Shaping a nanobody against an anti-sigma factor antagonist

The target was an anti-sigma factor antagonist from Halodesulfovibrio, or possibly one domain of it. Its site was a mostly helical surface mixing hydrophobic side chains with serines and positive charges. All structures and binding outcomes here came from computation, not experiment.

The target's sequence: MKVTFEKKGVVGMLHADGSLDASTAQQFEVLCMEHIDEMALKIVINFEKVSYISSAGLRSILILMKKVKMKQGELVFANLSSTVYDVFKISGFISILRIEDSLQDAITSLEA

The starting nanobody: EVQLVESGGGLVQAGGSLRLSCVASGIGANLDSMAWYRQPPGNERDWVATIFDEDIIYADSVKGRFTVSRDNAKNTLYLQMNSLEPEDTATYYCWDLDKKIWGQGTLVTVSS

In silico complex, binder last:
């Protein structure tokens, strides 16, 4: 699991690359929080290169969402594959997360 | 090999309570990551709640009225439904997020 960071204005973008499962979930959380702790309250996580997510991955996302909320930040997910989107849907995460089709839509939603 | 069987459905008056059970059986059965869904007559399945180990998330429509619990010794997932309303009428299903299997469902009817 790799997570890279770039900033566009006040929005921080995290690009996740790899599977999000029991062996990578903690690494994903730590890498995301390293950048989130340093910076912005407006965060986009790009899932374009995330092809698989397990229940352990879903739990790491829940933990991440709670940590961002504690800092009074905003978190938006973008570029979910149909497979990952279906997992978010069946688990109920569609009802509790902010999700956009593209990075630009996610950035726009945070700048509004 | 893994099977989920829901039970405990029935007819109950509005304001009443009911507890549903979902028993997981077969080689490899566990309750690590589970969800409850419901399908109102003539509608699609709606998400009710998801449990990950010790974390539980609920749909807004049931939050505060429904409680998920489990007994790992009995491989049984429970849904305690309180303050039932006619809109809670549905067939209730449990779902295993990891094994991607549904139970056969148990019908709950809430009369006014």
């Amino acid at each position: 699991m790799k997570v890279t960071f770039e900033k566009k204005g006040v929005v921080g973008m995290l690009h996740a690359d790899g599977s999000l499962d029991a062996s990578t979930a903690q690494q994903f959380e730590v890498l995301c929080m390293e950048h989130i702790d340093e910076m912005a309250l407006k965060i986009v996580i790009n899932f374009e290169k995330v092809s698989y997510i397990s229940s352990a991955g879903l739990r790491s996302i829940l933990i991440l969402m709670k940590k961002v909320k504690m800092k009074q930040g905003e978190l938006v997910f973008a570029n979910l594959s149909s497979t990952v989107y279906d997992v978010f849907k069946i688990s109920g995460f569609i009802s509790i997360l902010r999700i956009e089709d593209s990075l630009q839509d996610a950035i726009t939603s945070l700048e509004a | 090999e893994v099977q989920l069987v829901e039970s405990g459905g029935g007819l109950v008056q509005a304001g009443g309570s009911l507890r549903l059970s979902c028993v997981a059986s077969g080689i490899g059965a566990n309750l690590d990551s589970m969800a409850w869904y419901r399908q109102p007559p003539g509608n699609e399945r709606d998400w009710v709640a998801t449990i990950f180990d010790e974390d539980i998330i609920y749909a807004d429509s049931v939050k505060g009225r429904f409680t998920v619990s489990r007994d790992n010794a009995k491989n049984t997932l429970y849904l305690q439904m309180n303050s039932l309303e006619p809109e809670d009428t549905a067939t209730y299903y449990c779902w295993d997020l990891d094994k991607k299997i549904w139970g056969q469902g148990t019908l709950v009817t809430v009369s006014s």

Residues are numbered sequentially along each chain, without an antibody numbering scheme. Every swap was made in the nanobody, and each candidate was built on and compared with the best design so far, called the parent.

The first candidate was A35K+D55V+I57M+D98S. In CDR1, Ala35 had grazed the target's Ile90. In CDR2, Asp55 had formed salt bridges with the target's Arg59 and Lys66 and touched Leu62, while Ile57 rested on Leu62, Phe93 and Ile96. In CDR3, Asp98 had hydrogen-bonded to the target's Ser55. Judged against the parent, the set greatly diminished predicted binding. No reliable complex emerged, so no single swap could be blamed.

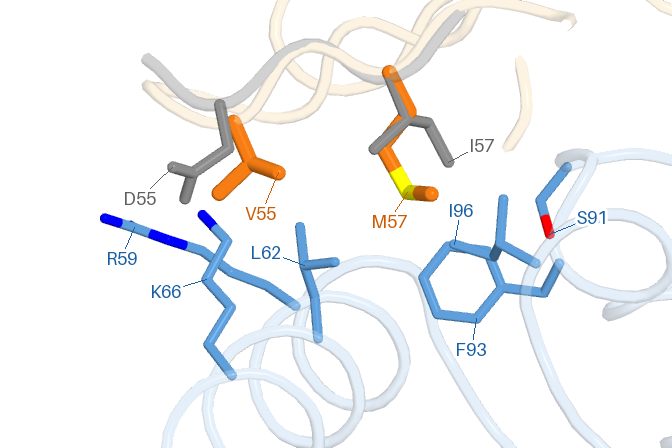
I57M and D55V laid onto the parent's pose near Arg59, Leu62, Lys66 and Phe93, with old side chains gray, new ones orange and target residues blue. These views use one predicted model apiece and draw its polar contacts as dashes; a bond that most other predictions lack is treated as absent in the text.

Next, I57L alone changed the side chain lying on the target's Leu62, Phe93 and Ile96. Applied to the parent, it was predicted to disfavor binding. Leucine kept Phe93 and Ile96 but lost Leu62, while the binder's Phe52 picked up Arg59. Leucine branches farther from the backbone than isoleucine, which may have fitted less well in this setting.

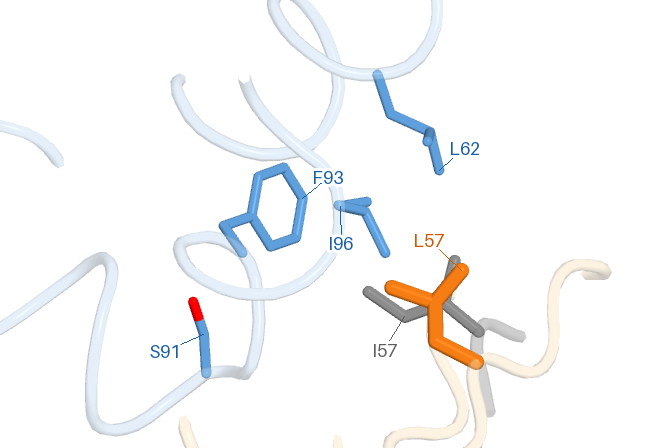
I57L beside the target's Leu62, Phe93 and Ile96.

F52V+L97R replaced CDR2's Phe52, which lay against the target's Ser55, Leu58 and Phe93, and CDR3's Leu97, which touched Ser91. With both installed, the nanobody was modelled as a far inferior binder. Its placement became uncertain. Valine may have been too short, or arginine's charge unwelcome.

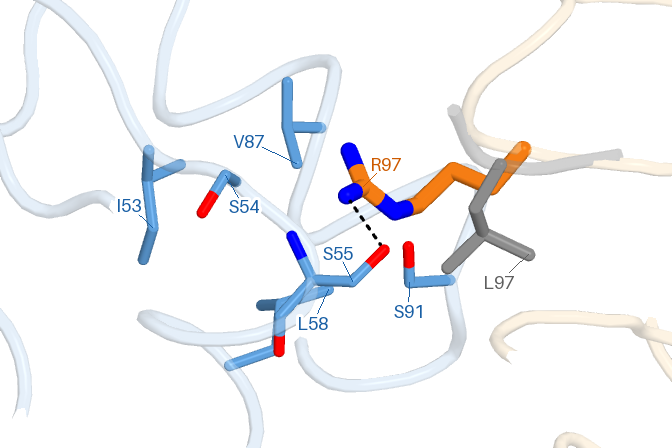
L97R near the target's Ser55, Leu58, Val87 and Ser91.

A35N+D55N+L97M+D98S revisited the binder's Ala35 by Ile90, the salt-bridging Asp55, Leu97 on Ser91, and Asp98 at the target's Ser55. As far as predicted binding went, the combination was highly detrimental. Without a trustworthy structure, the cause stayed unclear.

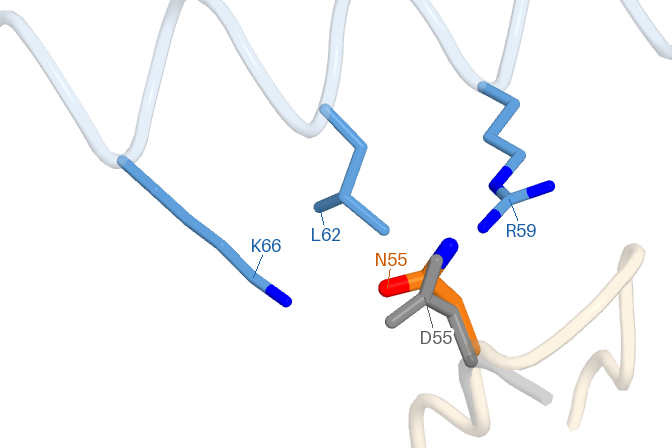
D55N laid onto the parent's pose near the target's Arg59, Leu62 and Lys66.

S33A+D53T altered CDR1's Ser33, hydrogen-bonded to the target's Ser55, and CDR2's Asp53, salt-bridged to Arg59. When these went in, the parent was outperformed in the prediction, and this candidate took its place. Both new residues only brushed their old partners, but the binder's Phe52 now also reached Arg59 and Leu62. Closer packing may have outweighed polar bonds, which must compete with water, though neither swap was tested alone.

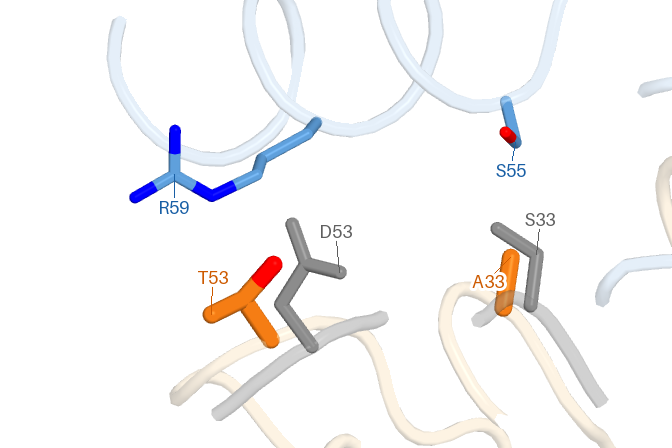
S33A and D53T with the target's Ser55 and Arg59.

T50K+F52W+T53S+I57V was confined to CDR2. Thr50 had hydrogen-bonded to the backbone of the target's Ser91, Phe52 had spanned Ser55, Leu58, Arg59, Leu62 and Phe93, Thr53 had skimmed Arg59, and Ile57 had covered the patch around Ile96. Against the parent, this variant lost heavily on predicted affinity. It found no dependable binding position, perhaps because lysine and tryptophan crowded the interface.

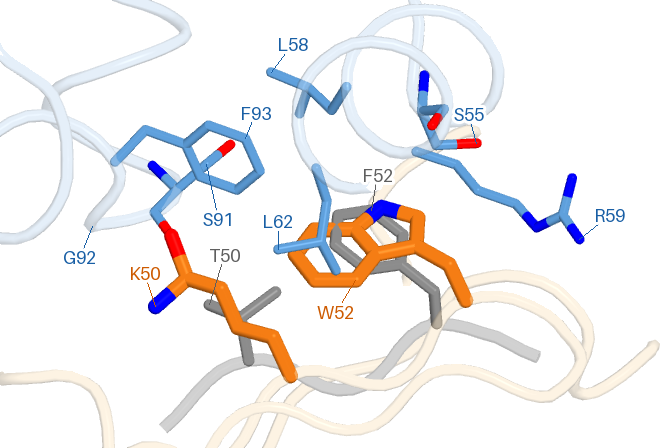
F52W and T50K near the target's Leu58, Arg59, Ser91 and Phe93.

I57L+L97N changed the binder's contact with Leu62, Phe93 and Ile96 together with its contact on Ser91. Compared with the parent, the pair conferred much weaker computed binding. The complex could not be modelled convincingly. I57L alone had cost less on the earlier parent, hinting that a polar residue at 97 added to the damage.

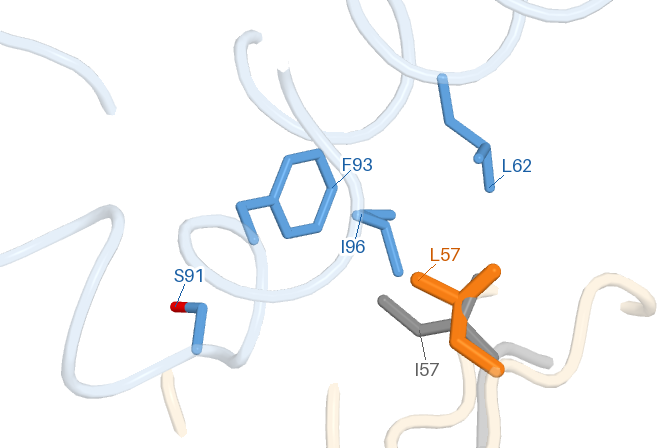
I57L near the target's Leu62, Ser91, Phe93 and Ile96.

A33G+T50K+F52W+I57V combined a change at Ala33, barely in reach of the target's Ser55, with changes to the binder's Thr50 at Ser91, Phe52 at Leu58 and Ile57 at Ile96. On this parent, it strongly disfavored modelled binding. Again no clear arrangement appeared, casting suspicion on the swaps shared with the earlier CDR2 set.

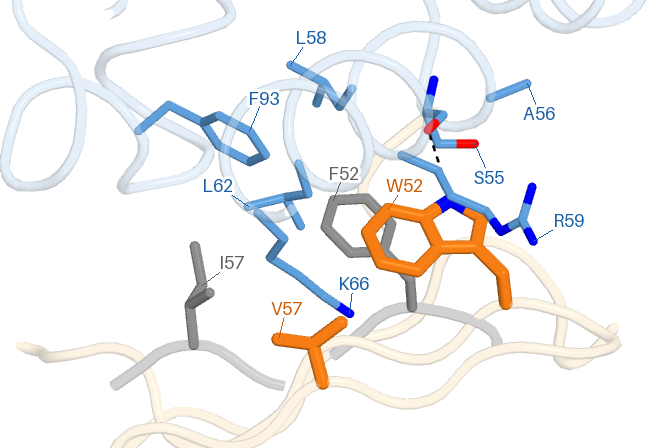
F52W and I57V near the target's Leu58, Arg59, Leu62 and Phe93.

T50N+I57Y replaced the threonine bonded to the target's Ser91 backbone and the isoleucine on Leu62, Phe93 and Ile96. So equipped, the nanobody was expected to be a much poorer binder. Its docking was unresolved. The bond may have been disturbed, or tyrosine may have been too bulky.

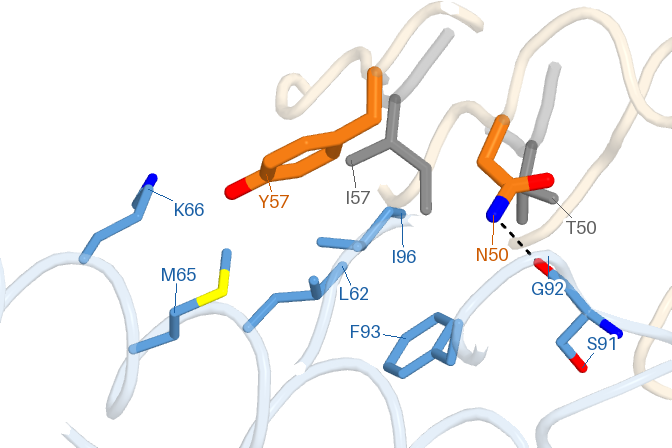
I57Y and T50N near the target's Leu62, Ser91, Phe93 and Ile96.

F52R+T53I+D55N+D98Y changed the binder's Phe52 over Leu58 and Phe93, Thr53 near Arg59, the salt-bridging Asp55, and Asp98, now bonded to both backbone and side chain of the target's Ser55. For predicted binding, this was severely detrimental. No credible pose formed. An arginine aimed at hydrophobic residues beside the target's own Arg59 was one plausible culprit.

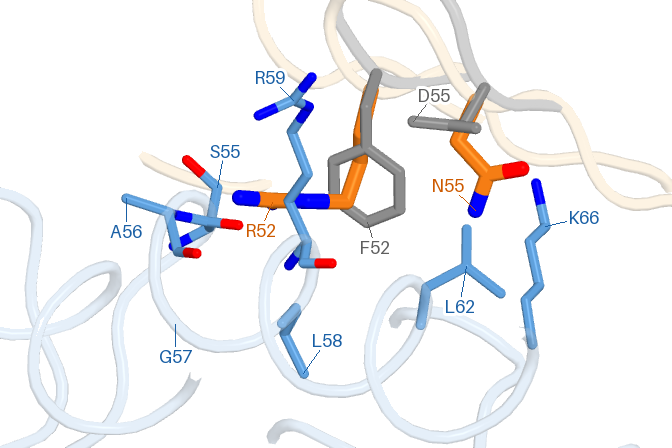
F52R and D55N laid onto the parent's pose near the target's Leu58, Arg59, Leu62 and Lys66.

F52L by itself replaced the ring touching the target's Ser55, Leu58, Arg59, Leu62 and Phe93. Once it was made, the parent was outdone in computed binding, and the leucine was carried forward. It touched only Leu58, Arg59 and Phe93. The binder's Thr53 settled against Arg59, while its framework Tyr37 lost a hydrogen bond to the Lys89 backbone. A compact hydrophobic side chain probably let the loop seat better.

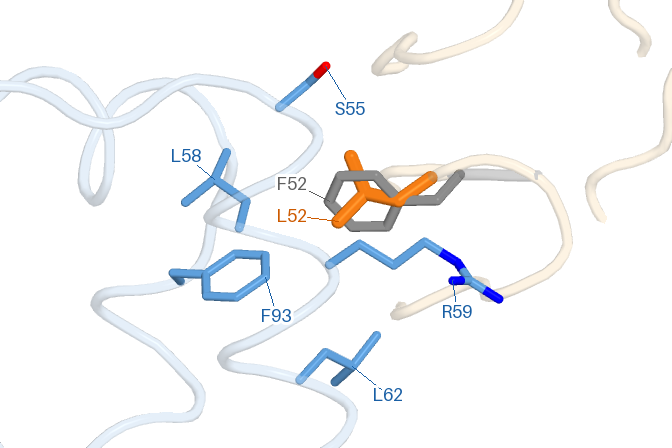
F52L among the target's Ser55, Leu58, Arg59, Leu62 and Phe93.

L52H then exchanged that leucine on the target's Leu58, Arg59 and Phe93. Against the parent, the variant lost by a wide margin on modelled affinity. Histidine touched the target's Ser55 and Arg59 and hydrogen-bonded to the Ser55 backbone, but left Leu58 and Phe93. The new bond apparently could not repay the lost hydrophobic packing.

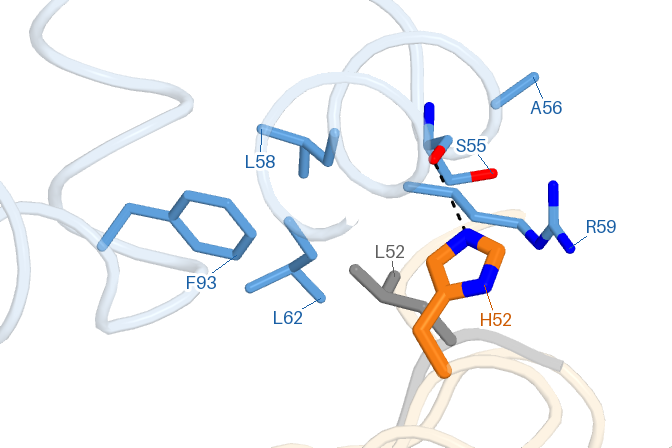
L52H near the target's Ser55, Leu58, Arg59 and Phe93.

L31V+T53D+I57L+K99A involved Leu31 and Lys99, neither in steady contact, Thr53, by now hydrogen-bonded to the target's Arg59, and Ile57 on its usual patch. Judged against the parent, it made essentially no change to predicted binding and was not kept. The binder's Asp53 gained a salt bridge to Arg59 as its Asp55 lost one, seemingly an even trade. Leu57 retained Leu62 this time, suggesting that its fit depended on its neighbors.

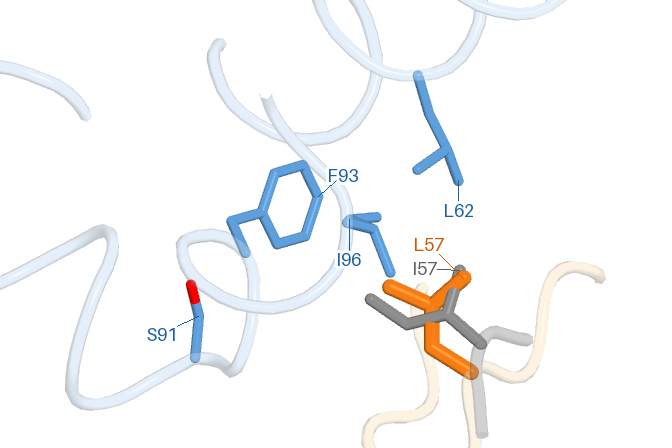
I57L with the target's Leu62, Phe93 and Ile96.

L52Y+D98E enlarged the leucine on the target's Leu58, Arg59 and Phe93 and the aspartate bonded to its Ser55. Applied together, they sharply disfavored computed binding. Tyrosine reached the target's Ser55, Leu58 and Phe93, and glutamate held Ser55 but lost its backbone. The binder's Tyr37 regained the Lys89 bond, yet its Trp47 came away from Ser91 and its Thr53 stopped packing on Arg59. The extra bulk may have shifted the whole nanobody.

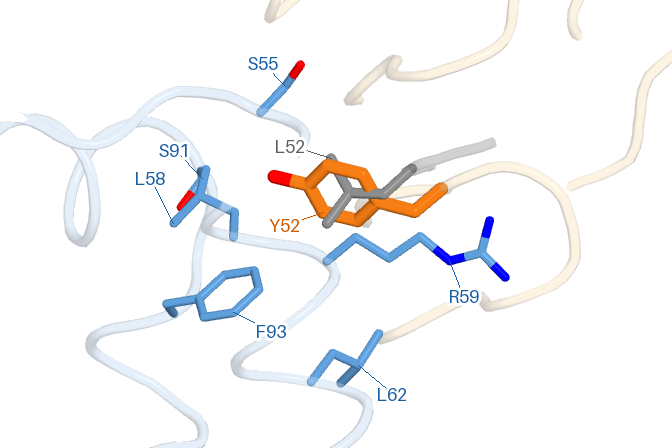
L52Y near the target's Ser55, Leu58, Arg59 and Phe93.

I57T put threonine where isoleucine had met the target's Leu62, Phe93 and Ile96. With it installed, the nanobody was predicted to be an inferior binder. Threonine lost Phe93, although the binder's Trp47 gained Ile96. A shorter, more polar side chain likely covered this greasy patch less well.

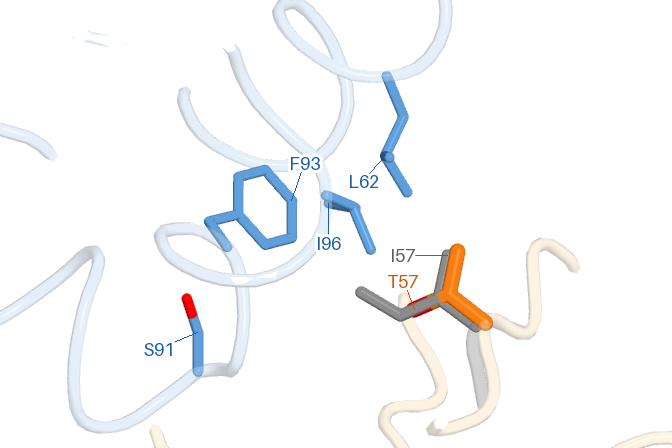
I57T beside the target's Leu62, Phe93 and Ile96.

L52D+I57Y+W95V+L97T changed both CDR2 residues touching the target's Phe93, along with CDR3's Trp95 on Ile90 and Leu97 on Ser91. In terms of expected binding, it was very harmful. No convincing complex resulted. Burying aspartate against Leu58 and Phe93 was one possible cause.

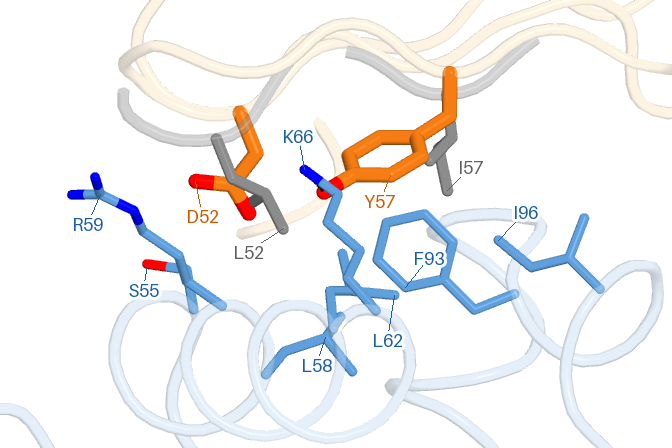
I57Y and L52D near the target's Leu58, Arg59, Leu62, Phe93 and Ile96.

L52I+D55Y+W95Y+D98S replaced the binder's Leu52 on Leu58, Arg59 and Phe93, Asp55 bridging Arg59 and Lys66, Trp95 on Ile90, and Asp98 bonded to the target's Ser55. When these went ahead, the parent was surpassed in predicted binding, and the candidate became the new parent. Ile52 and Tyr95 kept their predecessors' partners, and Ser98 still bonded to the target's Ser55, though not its backbone. Tyr55 lay across Arg59, Leu62 and Ile63, while the binder's Glu54 took over the Arg59 salt bridge and its Leu97 gained Ile90. Broader hydrophobic cover with charge pairing preserved may explain the gain, but no swap could be credited individually.

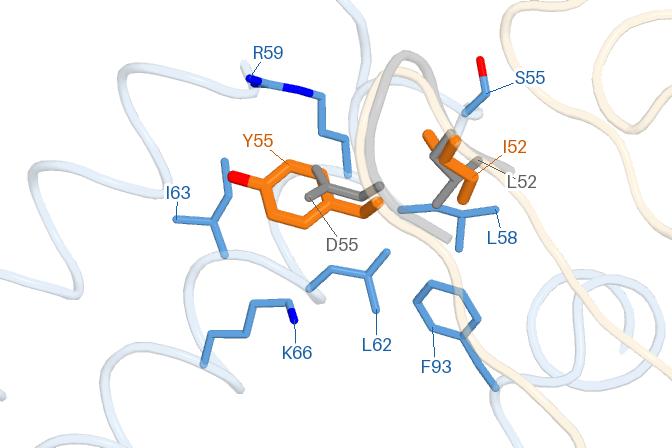
L52I and D55Y with the target's Leu58, Arg59, Leu62, Ile63 and Phe93.

E54L+Y55F+Y95L+L97W changed the glutamate paired with the target's Arg59, the tyrosines on Ile63 and Ile90, and the leucine on Ile90 and Ser91. Against the parent, this variant fell far behind on computed affinity. Leu54 made no steady contact, Phe55 traded Ile63 for Lys66, Leu95 stayed on Ile90, and Trp97 spread to the target's Ser55 and Leu58. Despite some added packing elsewhere, the binder's Tyr37 stopped packing on Ile90, Trp47 did likewise at Ser91, and Thr53 lost its Arg59 bond. Stripping Arg59 of polar partners, or wedging in tryptophan, may have been responsible.

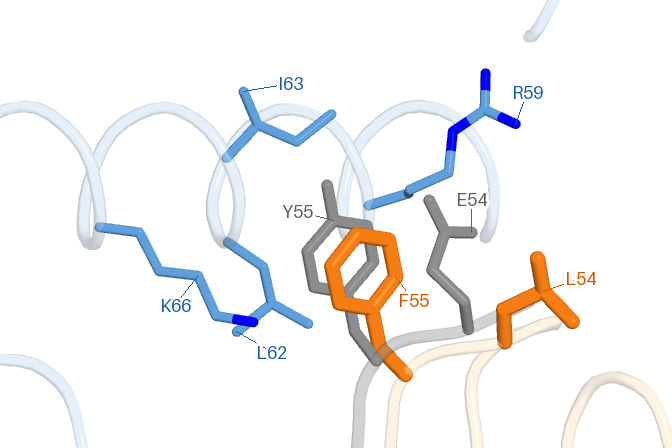
Y55F and E54L near the target's Arg59, Leu62, Ile63 and Lys66.

The best design overall carried S33A+F52I+D53T+D55Y+W95Y+D98S. It had a confidently modelled interface and was predicted to bind far better than the starting nanobody.

Its sequence: EVQLVESGGGLVQAGGSLRLSCVASGIGANLDAMAWYRQPPGNERDWVATIITEYIIYADSVKGRFTVSRDNAKNTLYLQMNSLEPEDTATYYCYDLSKKIWGQGTLVTVSS

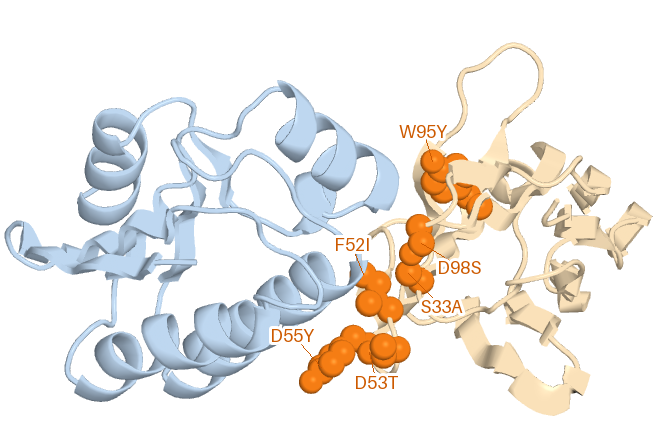
The final complex, with the target pale blue, the binder pale orange and side chains that differ from the start as orange spheres.

For this target, the predictions favored medium-sized aliphatic side chains at binder positions 52 and 57, covering Leu58, Phe93 and Ile96. Leucine beat phenylalanine at 52, and isoleucine served there in the best design and was unbeaten at 57. The target's Arg59 was best served by a nearby acid and a hydrogen-bonding partner, here Glu54 and Thr53, with Tyr55 extending over Leu62 and Ile63.

Around the target's Ile90 and Ser91, the favored arrangement was hydrophobic packing from the binder's Tyr37, Trp47, Tyr95, Leu97 and Trp102, with Tyr37 and Thr50 hydrogen-bonded to the target backbone. A small polar residue at 98 sufficed for the target's Ser55. The clearest things to avoid were polar replacements such as histidine at 52 and threonine at 57. Charged or bulkier residues at 52, and any change to Thr50 or Leu97, also accompanied poor predictions, though only in combination with other swaps.